The target was sporulation initiation phosphotransferase F from Myxococcales.

Target sequence: MKVLIADDEPRIAKSLARIIESYGYEPTLARDGLEAWELFAEDPQIWGLVITDIRMPKLDGVALVKRIRACGSDIRVVFISGHGEVPDVEGVAPAMFLAKPFRRAQLLDALNGI

Starting antibody Fv, with the heavy and light chains each numbered sequentially: VH: EVQLVESGGGLVKPGGSLKLSCTASGFTFSDYNMSWVRQTPEKRLEWVAFIEYNGDYTYYPDTVKGRFTISRDNAENTLYLQMSSLKSEDTAIYYCARTKDDLFDYWGLGTTLTVSS VL: DIQMTQSPSSLSASLGGRVTITCKASQDLMNVLAWYQHKPGKGPRLLIHYAKQLQPGIPSRFSGSGSGRDYSFSISNLEPEDVATYYCLQNVKTYSFGAGTKLELK

A model of the two together, with the target as the first chain:
Amino acid sequence: MKVLIADDEPRIAKSLARIIESYGYEPTLARDGLEAWELFAEDPQIWGLVITDIRMPKLDGVALVKRIRACGSDIRVVFISGHGEVPDVEGVAPAMFLAKPFRRAQLLDALNGI
Amino acid sequence: EVQLVESGGGLVKPGGSLKLSCTASGFTFSDYNMSWVRQTPEKRLEWVAFIEYNGDYTYYPDTVKGRFTISRDNAENTLYLQMSSLKSEDTAIYYCARTKDDLFDYWGLGTTLTVSS
Amino acid sequence: DIQMTQSPSSLSASLGGRVTITCKASQDLMNVLAWYQHKPGKGPRLLIHYAKQLQPGIPSRFSGSGSGRDYSFSISNLEPEDVATYYCLQNVKTYSFGAGTKLELK
């Protein structure tokens, strides 16, 4: 399964990618929301999961997912939220939220579609 | 209610400089990205600057890059546009716009810049 | 560089009537398109986002449709307050507005 990971913090992005690879999936990293959108829009059907930080440069994670929903995709989404972030979640469902710091097991539950 | 009030417009000669201000109220200013958008005399709308909620990222079209600087003071709920090397093509009504989900969801009434020799 | 071609540039219609304005993009927008109303002496007002979704508080007589490169905006049951200029906006990559459509009453 191909997994799109959008996070502007290189250490977090690399850690997420290692967990995804260890589960037998194929991570693709994007440095910001606009790069993530461009990767998704190139071939929307190839993706099985989107993992996105909420705060990112150029296009934030909520705006990214709203675009994905506007083109008719119901792909599973996991938001990674930082301290004190309260996202406007209207129009992003179905989505899961993981607050930083999160445990490996919480991310693996998202990968299993729970 | 959301209010955005622009000020600082006027008449400037080509090559001159001017700083616009926008005072925000009715929402938590520091939670929102902000933009400047202008309307030309031909009634076209053109985006001219973007700034993130915390000021960490700014973005401009090529037409104004290097001449315009967007900034914000979150303690004073104020957005700024510093313009320099002004050209006649910069003549427009300048709007302050709140940016949510990469869209301009609330706009001010505008302030007019005229660049004329 | 995404070009937006909006048409018509102006139109006149009767009270209670229906009008349709179109925007064609130079590339697929994936429904990432908005519609604005602009009245003299006021700031533009966001009506529709993501091609079809009404902003809160916007009357249902405003509607959006289309996909890909071709998008439409309609007003039904025209009222006097609908006299304005209407703009489409793509926000897929940076921002490009259509040239605008001036609506007048007959």

All structures and outcomes described here were computed rather than measured, and are plausible but unverified predictions.

## Trial 1: light N31→V

The replacement light N31→V, in CDR-L1, ranked better than the starting design. The asparagine had rested against target A70, on a helix, and formed a hydrogen bond to its backbone. Valine gave up that bond but packed against both A70 and the neighboring target C71. These side chains are small and largely nonpolar, so a compact hydrophobic partner probably suited them better than an amide, which is costly to remove from water.

Contacts also shifted across the interface: heavy Y57 moved from target K58 to P57, while heavy Y59 settled against K58 and hydrogen-bonded to its backbone. The gain may therefore not have been purely local. This design became the incumbent, the best so far and the basis for further replacements.

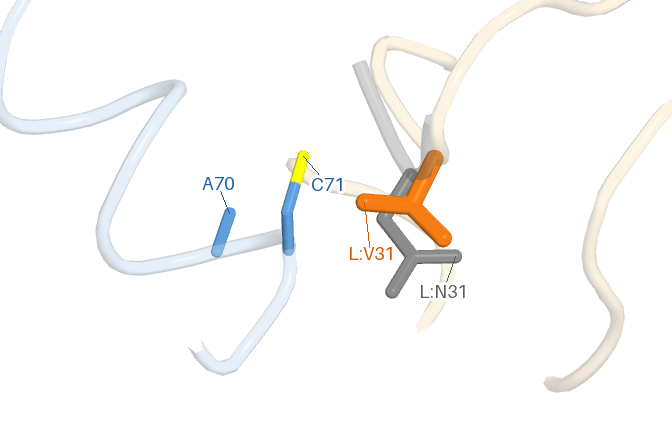
Light N31→V beside target A70 and C71, with the old side chain in gray, the new one in orange and target residues in blue. Here and below, any dashes link polar atoms that lie close in one sampled model; some don't hold up in repeat predictions, and the text doesn't count them.

## Trial 2: heavy Y53→E

With heavy Y53→E in CDR-H2, the design ranked about level with the incumbent. The tyrosine had lain against target R55, a loop residue, and hydrogen-bonded to it. Glutamate exchanged these contacts for a salt bridge, and heavy E52 formed one with the same arginine. An exposed charge pair competes with water, so the new attraction may only have made up for the lost ring contact. The incumbent kept Y53.

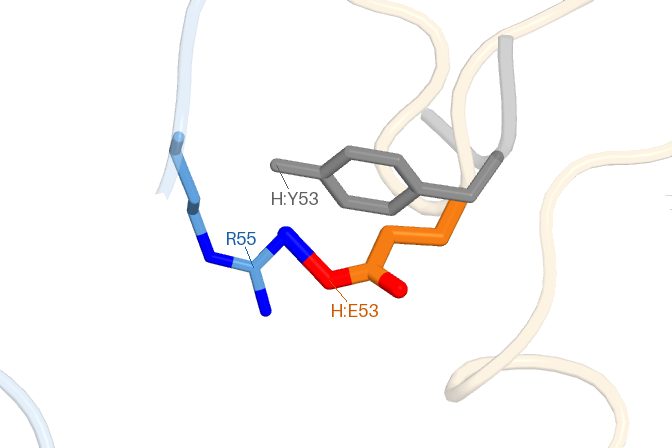
Heavy Y53→E with target R55.

## Trial 3: heavy Y53→F

Heavy Y53→F left the ranking essentially unchanged. Phenylalanine preserved the packing against target R55 but, lacking a hydroxyl, could not make the tyrosine's hydrogen bond. Elsewhere, a salt bridge between light K93 and target E38 disappeared. Neither polar contact seemed to contribute much, and the replacement was not retained.

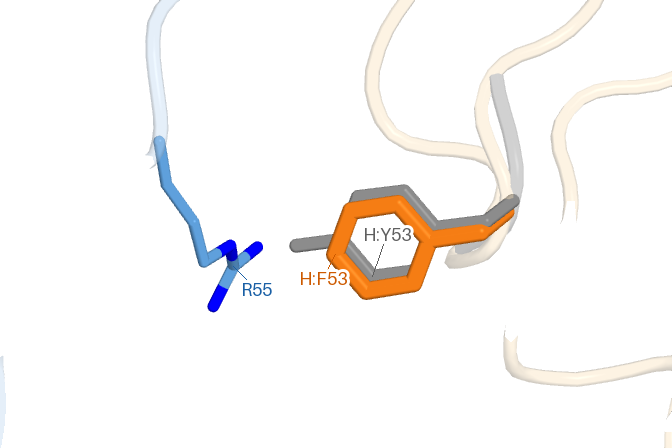
Heavy Y53→F next to target R55.

## Trial 4: heavy D102→L

In CDR-H3, heavy D102→L was predicted neither to stabilize nor to destabilize the complex appreciably. The aspartate had touched target L59 and formed a salt bridge with target R67. Leucine lost the bridge but reached target L34 as well as L59, making a small hydrophobic cluster.

The adjacent heavy D101 shifted its packing from target K66 to A63 and came near the like-charged target D60. Heavy Y53 and Y59 also lost some contact with the target. The added nonpolar packing apparently balanced these costs, and D102 stayed.

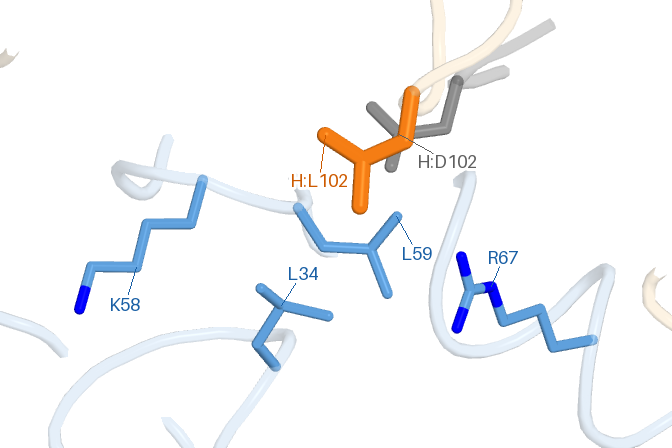
Heavy D102→L among target L34, K58, L59 and R67.

## Trial 5: heavy D31→Y and Y57→H

Together, heavy D31→Y in CDR-H1 and heavy Y57→H in CDR-H2 ranked better than the incumbent. D31 had made no consistent contact with the target, and the new tyrosine only grazed target R55. Y57 had packed against target P57, whereas the smaller histidine found no stable partner in this model.

Heavy K100 gained packing against target D88, but the hydrogen bonds from heavy Y53 and Y59 were lost, as was the salt bridge from light K93. These contacts did not clearly explain the improvement, and neither replacement could be credited alone. Both were carried into the new incumbent.

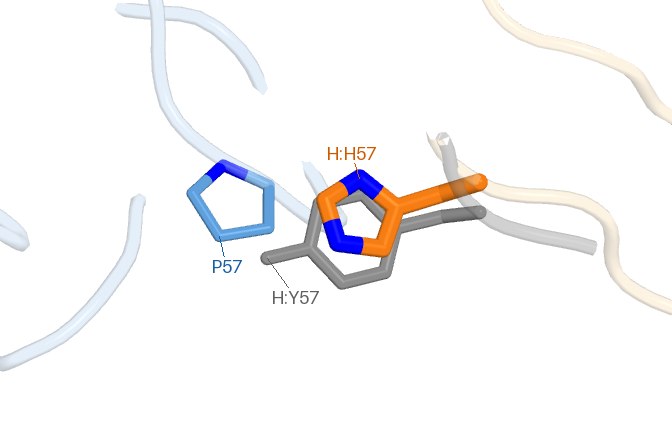
Heavy Y57→H with target P57.

## Trial 6: heavy T58→K

The CDR-H2 replacement heavy T58→K ranked no better and no worse. Neither threonine nor lysine engaged the target steadily, so the added positive charge had no evident partner. Heavy Y59 recovered its hydrogen bond to the backbone of target K58, while light V31 slipped away from target C71. The incumbent was unchanged.

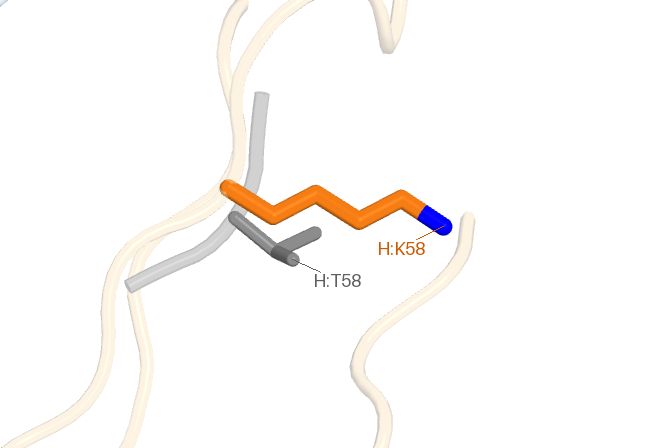
Heavy T58→K, with no target residue close enough to be drawn.

## Trial 7: heavy E52→N and light N91→D

Combining heavy E52→N in CDR-H2 with light N91→D in CDR-L3 produced a design that ranked far worse. E52 had only brushed target M56, P57 and K58, and N91 had made a backbone hydrogen bond to target R67. The variant could not be placed reliably on the target, so its contacts were unknown.

One replacement removed a negative charge near a basic target loop. The other introduced one near light and heavy CDR residues that already surrounded R67, including the acidic heavy D102. Either might have upset the local charge balance, but the pair did not reveal which. Both were discarded.

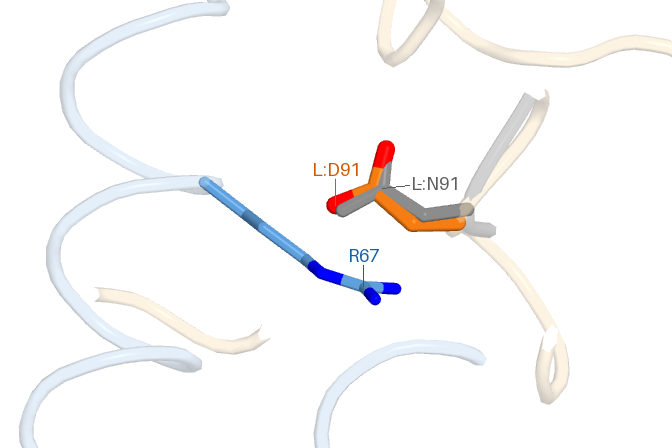
Light N91→D with target R67.

## Trial 8: heavy Y53→R and D101→N

The pair heavy Y53→R and heavy D101→N, the latter in CDR-H3, was predicted to destabilize the complex. At position 53, a ring lying against target R55 gave way to a positive charge close to that positive side chain. At position 101, asparagine still packed against target K66 but could no longer form the aspartate's salt bridge. Heavy K100 also lost its packing on target D88, although light K93 gained contact with target L34.

Introducing a repulsion and removing an attraction were both plausible causes, and their shares could not be separated. Neither replacement was kept.

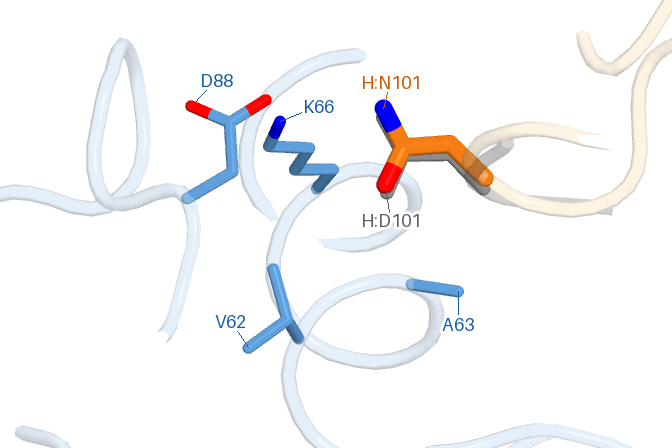
Heavy D101→N near target V62, A63, K66 and D88.

## Trial 9: heavy Y31→M

Heavy Y31→M made little difference to the ranking. Like the tyrosine, the flexible methionine merely skimmed target R55, and it also came lightly against target G84. Light K93 regained its salt bridge with target E38, while light V31 lost contact with target C71. Position 31 of the heavy chain evidently did not require an aromatic ring, but methionine offered no advantage, and Y31 remained.

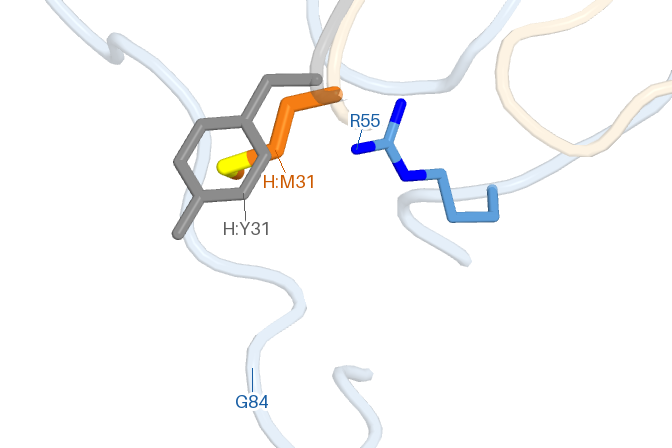
Heavy Y31→M beside target R55 and G84.

## Trial 10: heavy E52→D

Shortening an acidic side chain by heavy E52→D was predicted to stabilize the complex. The glutamate had made glancing contact with target M56, P57 and K58. Aspartate, with the same charge and one less methylene group, made no persistent target contact.

The new interactions appeared elsewhere: heavy Y31 formed a backbone hydrogen bond to target R55, and light K93 packed against target L34. The shorter side chain may have let the neighboring loops settle more comfortably against the target, although this was only an inference. The design with D52 became the incumbent.

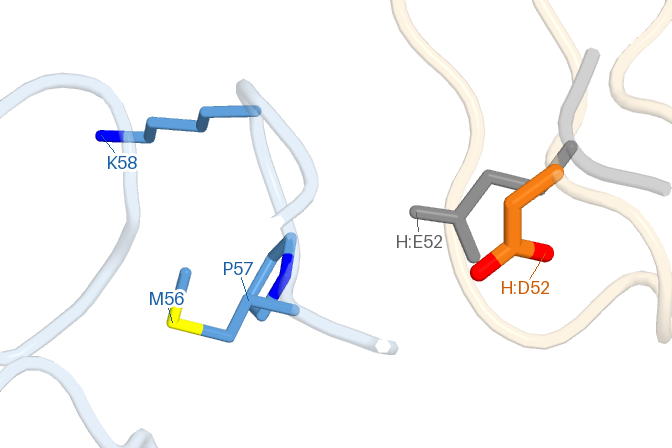
Heavy E52→D alongside target M56, P57 and K58.

## Trial 11: light V31→T and Y50→K

Light V31→T and light Y50→K, the latter in CDR-L2, together ranked far below the incumbent. V31 had packed against target A70, and Y50 had spread across target K66, R67 and A70 on the same helix. No trustworthy binding geometry emerged for the variant.

Threonine resembles valine in shape but would bring a hydroxyl to a nonpolar contact. Lysine would remove a broad aromatic surface and put a positive charge beside two basic target residues. The lysine seemed the more disruptive on chemical grounds, but it was not tested alone. Both replacements were dropped.

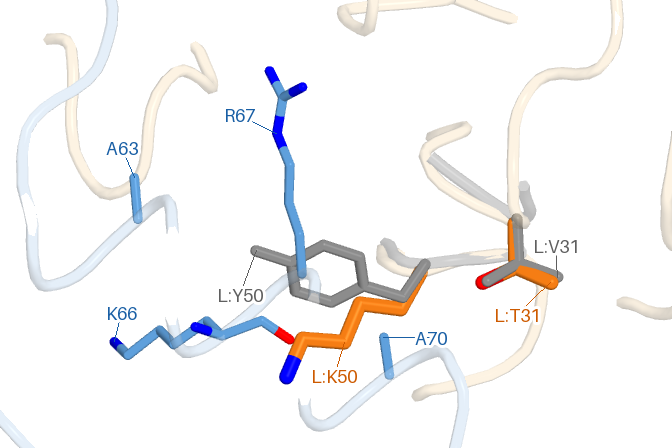
Light Y50→K and V31→T, laid onto the incumbent's pose, with target A63, K66, R67 and A70.

## Trial 12: heavy Y32→M and light V31→L

A worse ranking followed from heavy Y32→M, in CDR-H1, combined with light V31→L. Heavy position 32 had no steady contact with the target before or after. At light position 31, the close packing of valine against target A70 dwindled to a marginal touch with leucine.

Leucine is longer and branches farther from the backbone, so it may have fitted this spot poorly despite being hydrophobic. Alternatively, heavy Y32 may have been supporting the antibody's own loops. The incumbent stood.

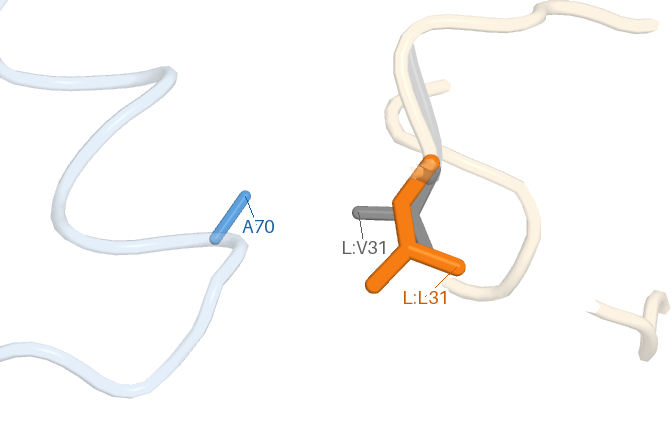
Light V31→L with target A70.

## Trial 13: heavy T58→K

Heavy T58→K, now made in the design containing heavy D52, again ranked about the same as the incumbent. Neither side chain held a contact with the target, and nothing shifted elsewhere in the interface. The agreement between two backgrounds suggested that this position had little role in recognition. T58 was retained.

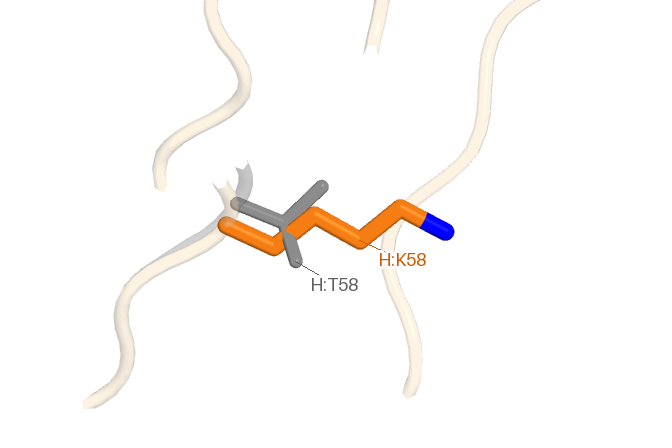
Heavy T58→K, shown without target residues because none lies near enough.

## Trial 14: light N91→Y

The predicted stability of the complex scarcely changed with light N91→Y. Tyrosine preserved the backbone hydrogen bond that asparagine had made to target R67, and its ring added no target contact. A bond made through the main chain can survive a large change in the side chain, which probably explained the tolerance. That tolerance did not necessarily extend to a charged residue such as the aspartate of trial 7. The incumbent kept N91.

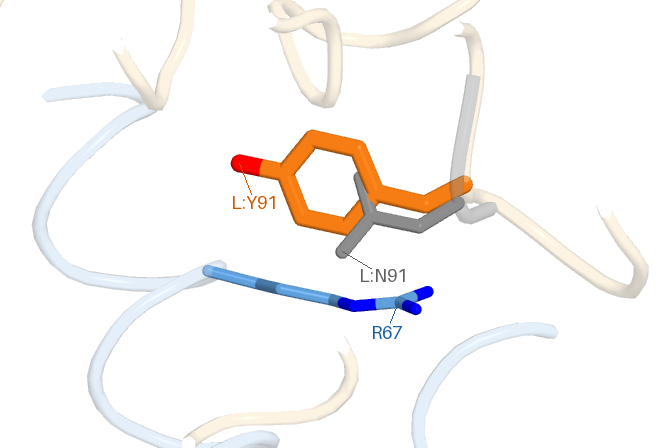
Light N91→Y next to target R67.

## Trial 15: heavy Y31→W

Heavy Y31→W ranked on a par with the incumbent. Tryptophan maintained the backbone hydrogen bond to target R55, and also packed against target E85 and hydrogen-bonded to it. Meanwhile, light K93 lost its contact with target L34. The larger ring thus touched more of the target without a net predicted gain, perhaps because its new contacts were exposed to solvent. It was not adopted.

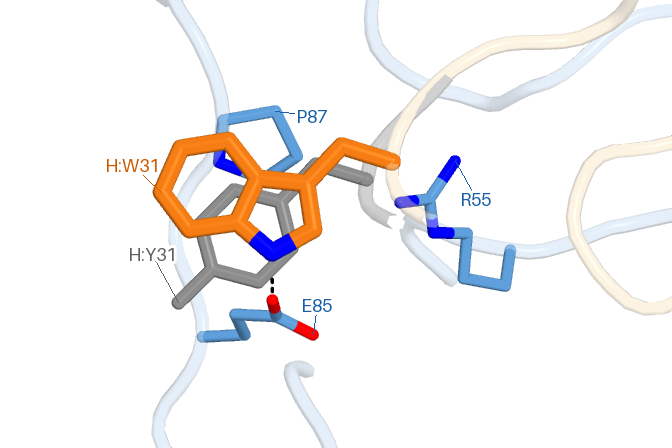
Heavy Y31→W near target R55, E85 and P87.

## Trial 16: heavy Y32→W and Y53→E

When heavy Y32→W was paired with heavy Y53→E, the design ranked worse. W32, like Y32, made no lasting target contact. E53 kept the packing against target R55 and added a salt bridge, but heavy Y31 lost its backbone hydrogen bond to that arginine.

Because Y53→E alone had been neutral in trial 2, suspicion fell on the tryptophan, which may have displaced CDR-H1. The background had changed since then, however, and E53 now sat in a different setting, next to heavy D52. Neither replacement was carried forward.

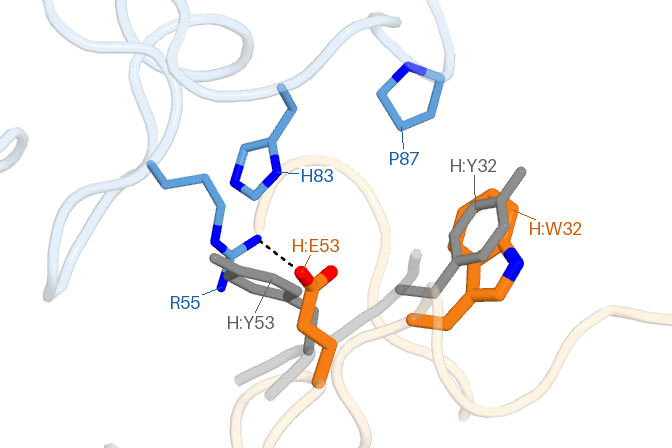
Heavy Y53→E and Y32→W with target R55, H83 and P87.

## Trial 17: heavy Y53→F and light Y50→E

Heavy Y53→F together with light Y50→E was predicted to destabilize the complex severely. The two tyrosines had packed against target R55 and against target K66, R67 and A70, respectively. The variant's position on the target was too uncertain for new contacts to be assigned.

Y53→F had been harmless in an earlier background, making light Y50→E the likelier cause. Glutamate might have seemed a good match for K66 and R67, but it could not cover their aliphatic portions and A70 as a ring could. Designs with either charge at light position 50 had fared very badly, consistent with a need for aromatic packing. Both replacements were rejected.

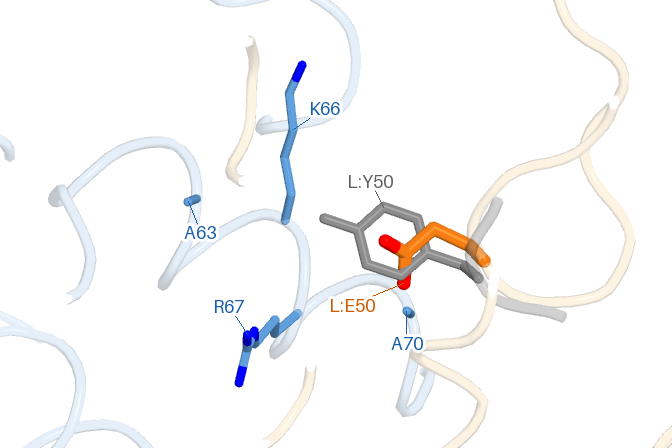
Light Y50→E beside target A63, K66, R67 and A70.

## The resulting design

The best design overall was the incumbent established in trial 10. It carried light N31→V and heavy D31→Y, E52→D and Y57→H, ranked far better than the start, and had a confidently predicted interface.

Final sequences: VH: EVQLVESGGGLVKPGGSLKLSCTASGFTFSYYNMSWVRQTPEKRLEWVAFIDYNGDHTYYPDTVKGRFTISRDNAENTLYLQMSSLKSEDTAIYYCARTKDDLFDYWGLGTTLTVSS VL: DIQMTQSPSSLSASLGGRVTITCKASQDLMVVLAWYQHKPGKGPRLLIHYAKQLQPGIPSRFSGSGSGRDYSFSISNLEPEDVATYYCLQNVKTYSFGAGTKLELK

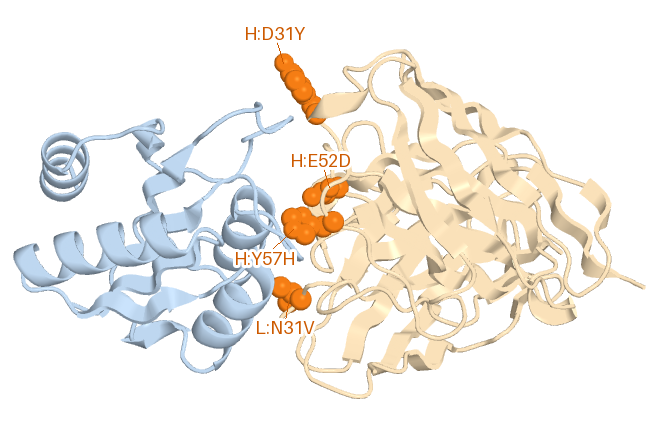
The whole final complex, with the target in pale blue, the binder in pale orange and the side chains that differ from the start as orange spheres.

## What the predictions favored

The predictions favored a binder that covered the target helix bearing K66, R67 and A70 with aromatic and compact nonpolar side chains. Light Y50 spanned all three residues, light V31 fitted against A70, and light V32 lay against R67. Light M30 extended this surface to target W37, A41 and C71, while light N91 and V92 held R67 through backbone hydrogen bonds. Of these positions, M30, V32 and V92 were never varied.

CDR-H3 supplied complementary charges: heavy K100 paired with target D88, heavy D101 with target K66, and heavy D102 with target R67. Leucine served about equally well at position 102, where it could reach target L34 and L59.

The target loop from R55 to K58 allowed more variety. Tyrosine, phenylalanine and glutamate were comparable at heavy 53, as were tyrosine, methionine and tryptophan at heavy 31. Aspartate was preferred to glutamate at heavy 52. In the final model, heavy H57 rested against target P57, and heavy Y59 packed against target K58 and hydrogen-bonded to its backbone.

The predictions argued most strongly against a charged residue in place of light Y50. They also cautioned against threonine or leucine at light 31, arginine at heavy 53, aspartate at light 91, loss of the acid at heavy 52 or 101, and replacement of heavy Y32, though each of these warnings came from paired replacements. Added salt bridges or larger rings did not by themselves improve the ranking; the favored design kept its aromatic cover of the target helix and used small side chains at light 31 and heavy 52.